The target is xanthine phosphoribosyltransferase from Pseudomonadota.

Target sequence: MHELDQRIRAEAVYLGDGIVKLDSFLNHRIDTLLMTQIGVELARLLIAAGASSVSTVLTAETSGIAPALTTAQALGVPMVFARKKRPATLAAECYQSSARSHTKGEIATLYVSTEFLSRDDRVVIVDDFLGTGETAEALLDLVEQSSATLCGIGYVIEKVYEHGRDHMRKIDAPIVSLARIDIDNEQVVLR

Starting nanobody sequence: QVQLVESGGGLVQPGGSLRLSCAASGFRLRSNLTSWVRQAPGEGFEWVSSIFWNGIISDGDSAKGRFTTSRDDAKNTLYLQMSNLQPEDTGVYYCATNVRNENGRSEFSWGQGTQVTVSS

This is the structural model for those sequences.
Amino acid sequence: MHELDQRIRAEAVYLGDGIVKLDSFLNHRIDTLLMTQIGVELARLLIAAGASSVSTVLTAETSGIAPALTTAQALGVPMVFARKKRPATLAAECYQSSARSHTKGEIATLYVSTEFLSRDDRVVIVDDFLGTGETAEALLDLVEQSSATLCGIGYVIEKVYEHGRDHMRKIDAPIVSLARIDIDNEQVVLR
Amino acid sequence: QVQLVESGGGLVQPGGSLRLSCAASGFRLRSNLTSWVRQAPGEGFEWVSSIFWNGIISDGDSAKGRFTTSRDDAKNTLYLQMSNLQPEDTGVYYCATNVRNENGRSEFSWGQGTQVTVSS
Repeated sequence: MHELDQRIRAEAVYLGDGIVKLDSFLNHRIDTLLMTQIGVELARLLIAAGASSVSTVLTAETSGIAPALTTAQALGVPMVFARKKRPATLAAECYQSSARSHTKGEIATLYVSTEFLSRDDRVVIVDDFLGTGETAEALLDLVEQSSATLCGIGYVIEKVYEHGRDHMRKIDAPIVSLARIDIDNEQVVLR
Repeated sequence: QVQLVESGGGLVQPGGSLRLSCAASGFRLRSNLTSWVRQAPGEGFEWVSSIFWNGIISDGDSAKGRFTTSRDDAKNTLYLQMSNLQPEDTGVYYCATNVRNENGRSEFSWGQGTQVTVSS
């Protein structure tokens, strides 16, 4: 995606230790036109890769919500986001996942109300970054618990140097990324 | 039932102009993302432009500076005004959308397309 690549080249900040800051347009201040274009392109790539008859887009709060929302709008379906904390008003049962971080021990548990994800759903997962794949594993666990069909996974940015594709469980659905970044000579480069 | 009907294609010489139309029914252009796409013989689809539900237009690289996308909400019709056409613009032009069907599933739809041929 040309506009995204140009924005990354112009505005990405490398902070060391594999940390890339895209706060100027993606993660803190959101360029809303670009984010809409991101959702259109993710929807196109997912369909072209074989995601069909999607009923819902799934992500986790917080940074994944914006690209998931625009992808859901392009597909014409609702989106659902997993909560990082147990709801204070537990009116319905929740699916609950937990995935361990190799760097943090146990990551925060993700929750989705059983009202909004079920075996009749055909799901795409959308997130802003593919890093080590740990958030993806937690979302995959929620899809498995709900017995929904996984149709695909879409990322705005894949951090190739974190090897998330290799760390994820084997899935029978496409995984697409709009931009692939690496670190070369202490600078962000596009692959 | 969702239907998209493209028209306005034809044979033109290099540097010529065409205006394509897409008549939509079974959904509102104002409530959906709709796109122009094209396919050259033996090639994959290329996105030409999109018009968002709020009327904002995003042009692909091939469209910038030469093609203008517009929408008539009263007629539920999408347009592509093409100018300075080159042989590389030859192909079948489709309008395409995603709509939620009665089962709550996203359904990708396009029409039969309209042929644009640019040759001397």

All structures and binding effects described here are computed predictions, not experimental measurements.

## Variant 1: S58H and G104H

Combining S58H in CDR2 with G104H in CDR3 sharply lowers predicted affinity, so the starting design remains the template. Binder S58 hydrogen-bonds to target Q37, while binder G104 only grazes target V54, S55 and V77. The histidines may be too bulky, but the variant cannot be placed reliably and neither substitution is isolated.

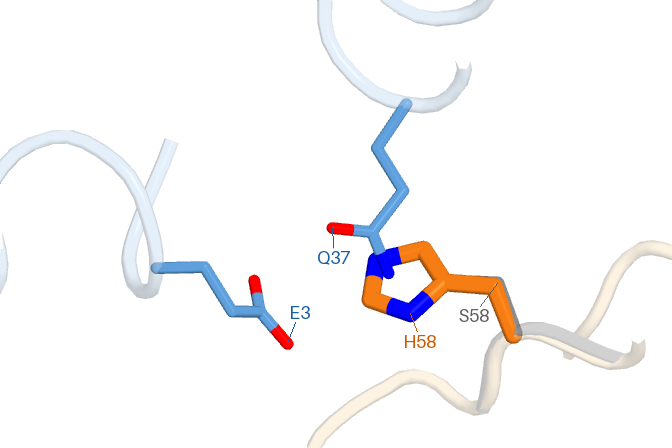
S58H near target E3 and Q37, with the variant overlaid on the template's pose (old side chain gray, new side chain orange, target residues blue). The close-ups each come from a single predicted structure, whose polar contacts are dashed; some don't hold up in repeat predictions, and the text doesn't count them.

## Variant 2: F52I and N98L

With F52I in CDR2 and N98L in CDR3, predicted affinity rises greatly, and this variant becomes the template. Binder F52 lies against target T36, Q37 and V40, whereas the smaller isoleucine keeps only V40. Binder position 98 still meets target L75, now with a matching nonpolar side chain.

The pose also shifts. Binder W47 moves from target R44 to I47, and binder I56 gains target L33 and T36. Binder L33 leaves target V40, and binder S58 loses its hydrogen bond to target Q37. The gain could stem from either substitution or both.

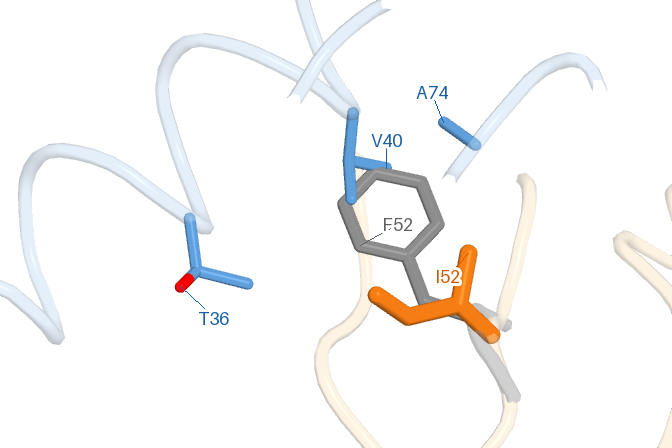
F52I near target T36, V40 and A74, with the old binder overlaid on the new pose.

## Variant 3: R100Y and R105A

The CDR3 substitutions R100Y and R105A cause a large fall in predicted affinity. In the template, R100 rests on target P78, while binder R105 contacts target S53 and R122 and hydrogen-bonds to the target D120 backbone. Alanine removes a positive charge close to target R122 but probably sacrifices those contacts too. No dependable pose emerges to show what either substitution does.

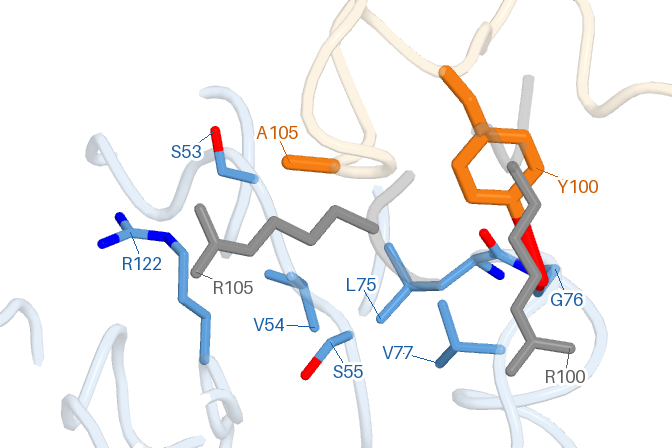
R105A and R100Y with target S53, V54, S55, L75, G76, V77 and R122.

## Variant 4: L98F and E107S

When L98F is paired with E107S in CDR3, predicted affinity drops steeply. Binder L98 touches target L75, and binder E107 hydrogen-bonds to target S53. A ring may crowd the former site, or serine may be too short for the latter, but the variant's placement is too uncertain to tell.

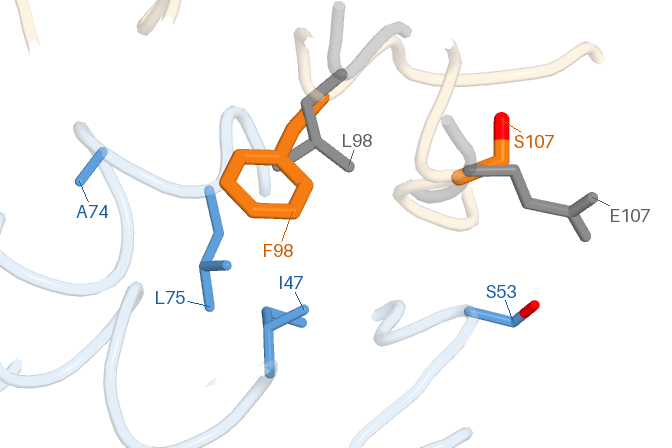
L98F and E107S with target I47, S53, A74 and L75.

## Variant 5: S50K and S58F

Introducing S50K and S58F into CDR2 greatly reduces predicted affinity. Binder S50 only brushes target R44, but binder S58 now sits against target V40 and hydrogen-bonds to E41 and R44 on the same helix. Phenylalanine lacks the hydroxyl, and lysine could bring positive charge close to target R44. Without a credible pose, both explanations remain inferences.

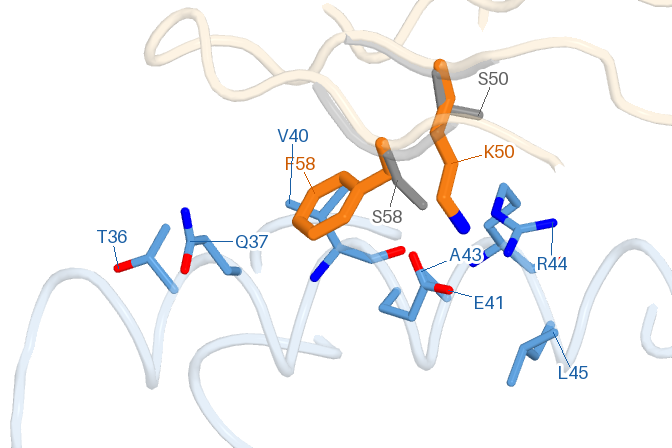
S58F and S50K overlaid on the template's pose, near target residues including V40, E41 and R44.

## Variant 6: I52T and G104D

I52T in CDR2 and G104D in CDR3 together send predicted affinity far below the template's. Threonine adds polarity where binder I52 meets the nonpolar target V40. Aspartate adds charge and restricts the backbone where binder G104 skims target V54, S55 and V77. Either could be costly, and the binding mode is unresolved.

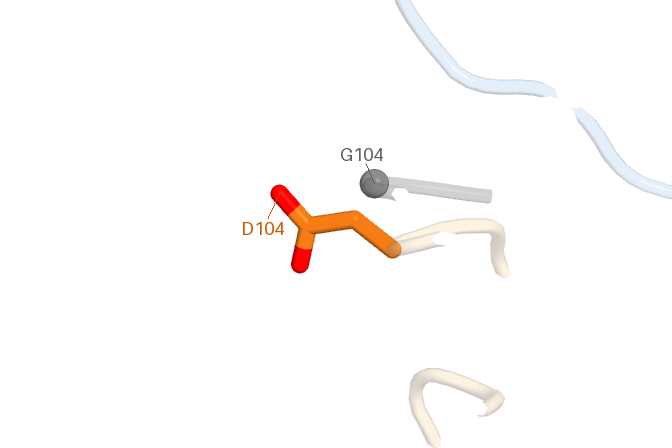
G104D, with no target residue near enough to be drawn.

## Variant 7: I56L

I56L in CDR2 leaves predicted affinity about the same, and the template is kept. Binder I56 contacts target L33, T36, Q37 and V40, while leucine retains only T36 and Q37. This position seems to tolerate some change in aliphatic shape.

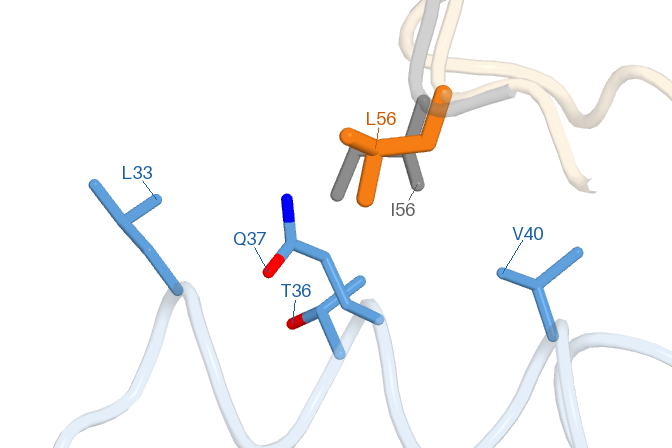
I56L with target L33, T36, Q37 and V40.

## Variant 8: S58A and S106T

With S58A in CDR2 and S106T in CDR3, predicted affinity falls sharply. Alanine removes the hydroxyl that binder S58 offers target E41 and R44. Binder S106 pairs backbone to backbone with target S53 and V54 and hydrogen-bonds to the target L75 backbone, a close fit that threonine's extra methyl might disturb. The variant has no trustworthy pose, and the effects cannot be separated.

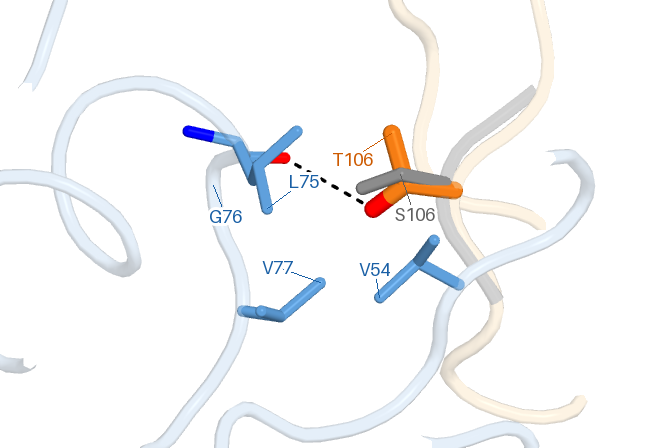
S106T with target V54, L75, G76 and V77.

## Variant 9: S58K and L98R

S58K in CDR2 and L98R in CDR3 produce a large loss of predicted affinity. Lysine replaces the binder serine bonded to target E41 and R44, and arginine replaces the binder leucine resting on target L75. Long cationic side chains plausibly suit neither a compact polar site nor a nonpolar one, though no reliable complex supports this reading.

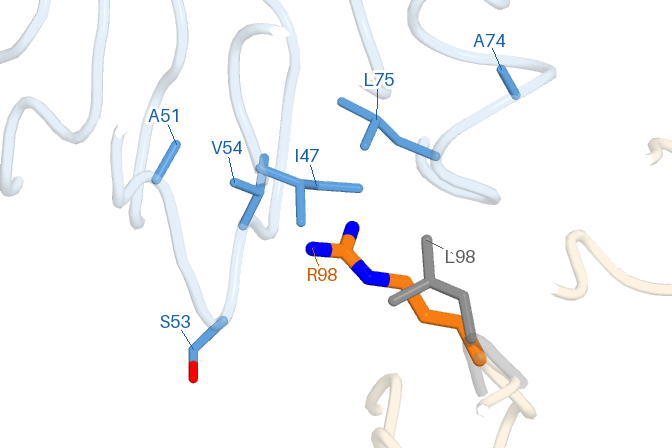
L98R overlaid on the template's pose, near target residues including I47, V54, A74 and L75.

## Variant 10: L33H and N54D

Binder substitutions L33H in CDR1 and N54D in CDR2 lower predicted affinity severely. Binder L33 makes a nonpolar contact with target A74, whereas binder N54 hardly reaches target T36. Histidine may be too polar for its site, but the variant is not placed with any certainty and the aspartate could also contribute.

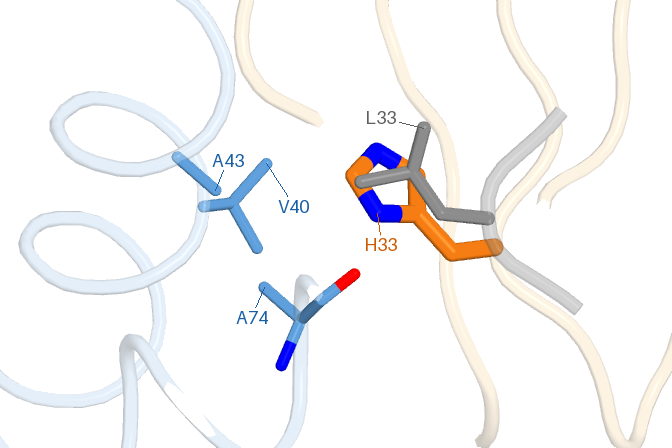
Binder L33H with target V40, A43 and A74.

## Variant 11: S58R and R100P

For S58R in CDR2 combined with R100P in CDR3, predicted affinity is much lower. Arginine may not fit where binder S58 bonds to target E41 and R44. Proline replaces the binder side chain that lies on target P78 and could reshape the loop. No convincing pose distinguishes these possibilities.

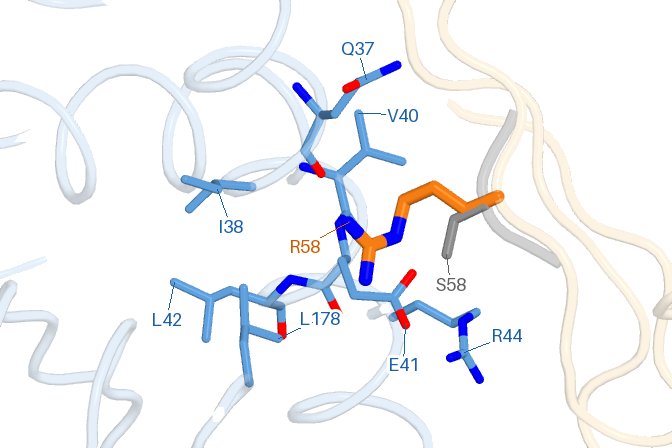
S58R overlaid on the template's pose, near target residues including Q37, V40, E41 and R44.

## Variant 12: S58Y

With S58Y alone in CDR2, predicted affinity falls. Tyrosine keeps the contact with target V40 and a hydrogen bond to target E41, but loses the bond to target R44. Binder W47 also moves from target I47 to R44, and binder I56 leaves target Q37. The ring apparently cannot reproduce serine's compact bridge between the charged residues.

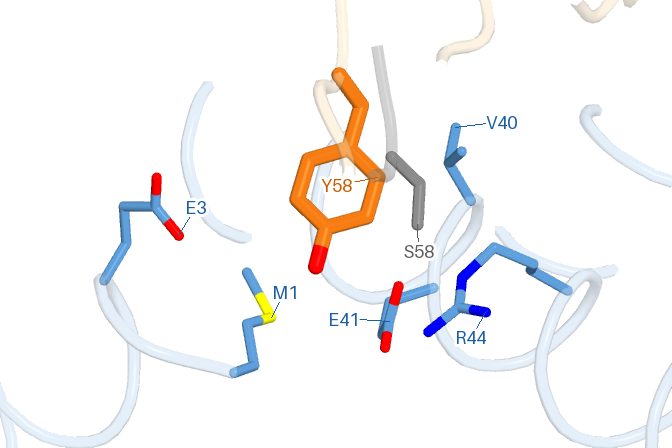
S58Y with target M1, E3, V40, E41 and R44.

## Variant 13: S106I

The single CDR3 substitution S106I brings a steep fall in predicted affinity. The hydrogen bonds from binder S106 to the backbone of target S53, V54 and L75 vanish, leaving only glancing contact. Binder R100 loses target P78, binder S58 loses its bond to target R44, and binder W47 trades target I47 for R44. New contacts, such as binder K64 with target H2, do not compensate. A branched side chain probably keeps the backbones apart, which would also fit S106T.

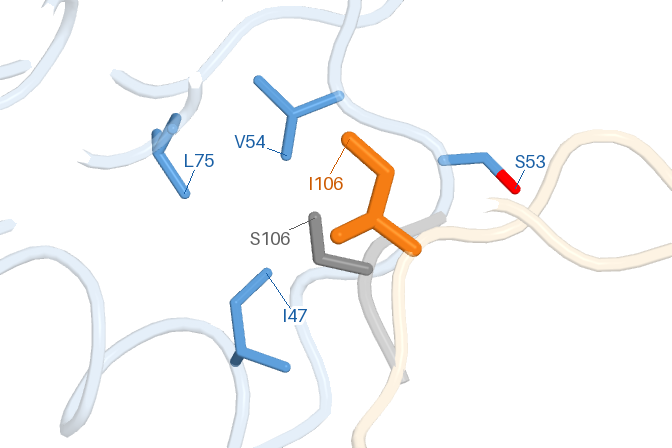
S106I near target I47, S53, V54 and L75, with the old binder overlaid on the new pose.

## Variant 14: S58E and S106I

Pairing S58E in CDR2 with S106I in CDR3 cuts predicted affinity heavily. Both binder serines form hydrogen bonds in the template, S58 to target E41 and R44 and S106 to the target backbone, and the variant finds no well-defined pose. Because S106I is so damaging alone, this result says little about glutamate.

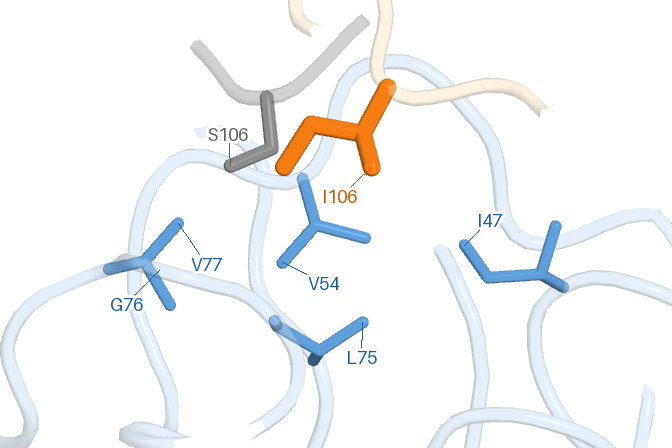
S106I with target I47, V54, L75, G76 and V77.

## Variant 15: L33F and R105Y

Binder substitutions L33F in CDR1 and R105Y in CDR3 raise predicted affinity, and this variant replaces variant 2 as the template. Where leucine reaches only target A74, phenylalanine also covers target A43, R44 and I47. Binder Y105 preserves the arginine's contacts with target S53 and R122 and its hydrogen bond to the target D120 backbone, and adds target S55. Fuller nonpolar packing, relief of repulsion beside target R122, or both may account for the gain.

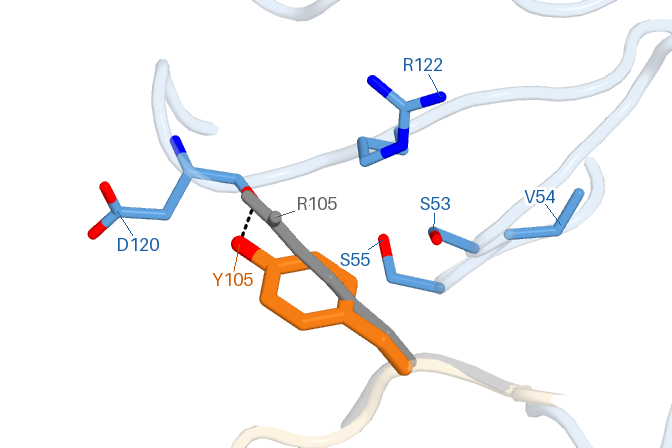
R105Y with target S53, V54, S55, D120 and R122.

## Variant 16: I52A

With I52A in CDR2, predicted affinity rises, and the substitution joins the template. Alanine still touches target V40, while target R44 gains a contact with binder S50 and a hydrogen bond from the backbone of binder D59. A smaller nonpolar side chain may let CDR2 settle closer to the helix. That would agree with F52I, while the polar I52T is confounded by its partner substitution.

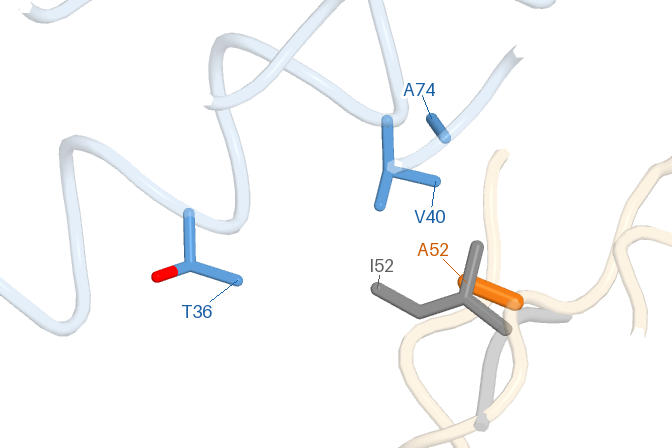
I52A with target T36, V40 and A74.

## Variant 17: I56V

After I56V in CDR2, predicted affinity holds roughly steady, and the template keeps isoleucine. Valine gives up target T36 but retains Q37 and V40. As with leucine, full coverage of this patch appears unnecessary.

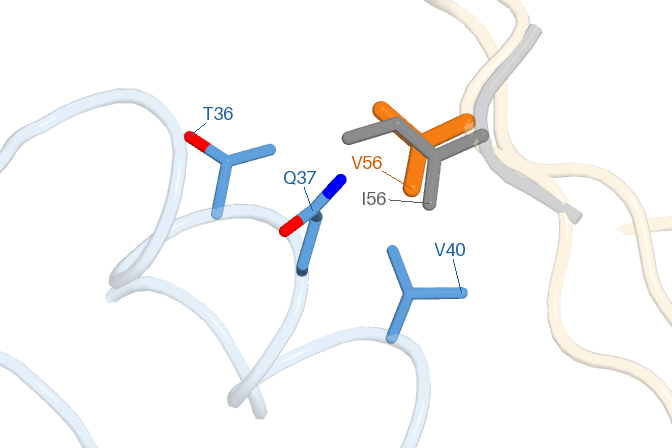
I56V with target T36, Q37 and V40.

## Variant 18: N103R

N103R in CDR3 makes no appreciable difference to predicted affinity and is not adopted. Neither asparagine nor arginine makes a persistent contact with the target, which probably explains the indifference.

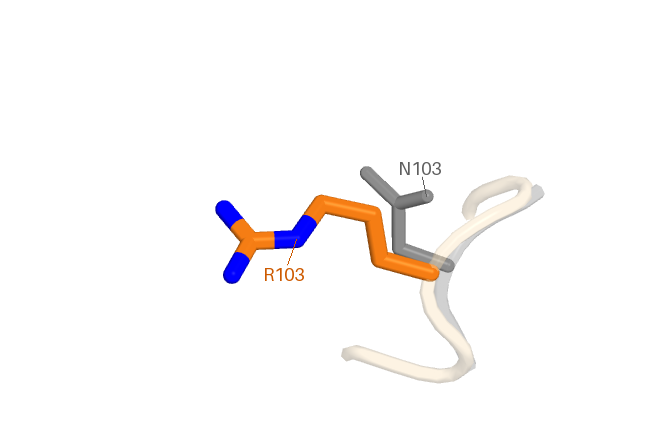
N103R, with no target residue near enough to be drawn.

## Final design and what the predictions favor

The best design is variant 16, which carries L33F, F52A, N98L and R105Y relative to the starting nanobody. Its predicted affinity is far higher than the start's, and its interface is modelled with confidence.

Final sequence: QVQLVESGGGLVQPGGSLRLSCAASGFRLRSNFTSWVRQAPGEGFEWVSSIAWNGIISDGDSAKGRFTTSRDDAKNTLYLQMSNLQPEDTGVYYCATLVRNENGYSEFSWGQGTQVTVSS

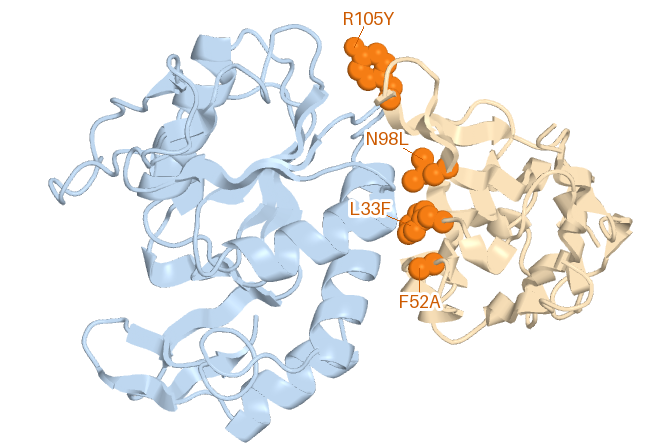
The whole final complex, with the target pale blue, the binder pale orange and side chains that differ from the start as orange spheres.

Against the target's helices, the predictions favor nonpolar side chains of suitable size. Binder F33 spans target A43, R44, I47 and A74, and binder L98 meets target L75, although neither substitution is tested alone. Binder framework residue W47 and CDR3 residue F108 also cover target I47. Binder position 52 does best with a small alanine against target V40, and position 58 with a serine bridging target E41 and R44.

Along the target's loops, the predictions favor serine at binder position 106, bonded to the backbone of target S53, V54 and L75. Around it, a neutral binder Y105 lies beside target R122, binder E107 bonds to target S53, and binder R100 rests on target P78. Binder position 56 accepts isoleucine, leucine or valine, and position 103 tolerates arginine.

The clearest things to avoid in the binder are a bulky branched residue at 106 and a large ring at 58. Other replacements of S58, polar or charged residues at 33, 52 and 98, phenylalanine at 98, and changes to R100 or G104 also accompany large predicted losses, but only in paired substitutions, so their individual costs remain uncertain.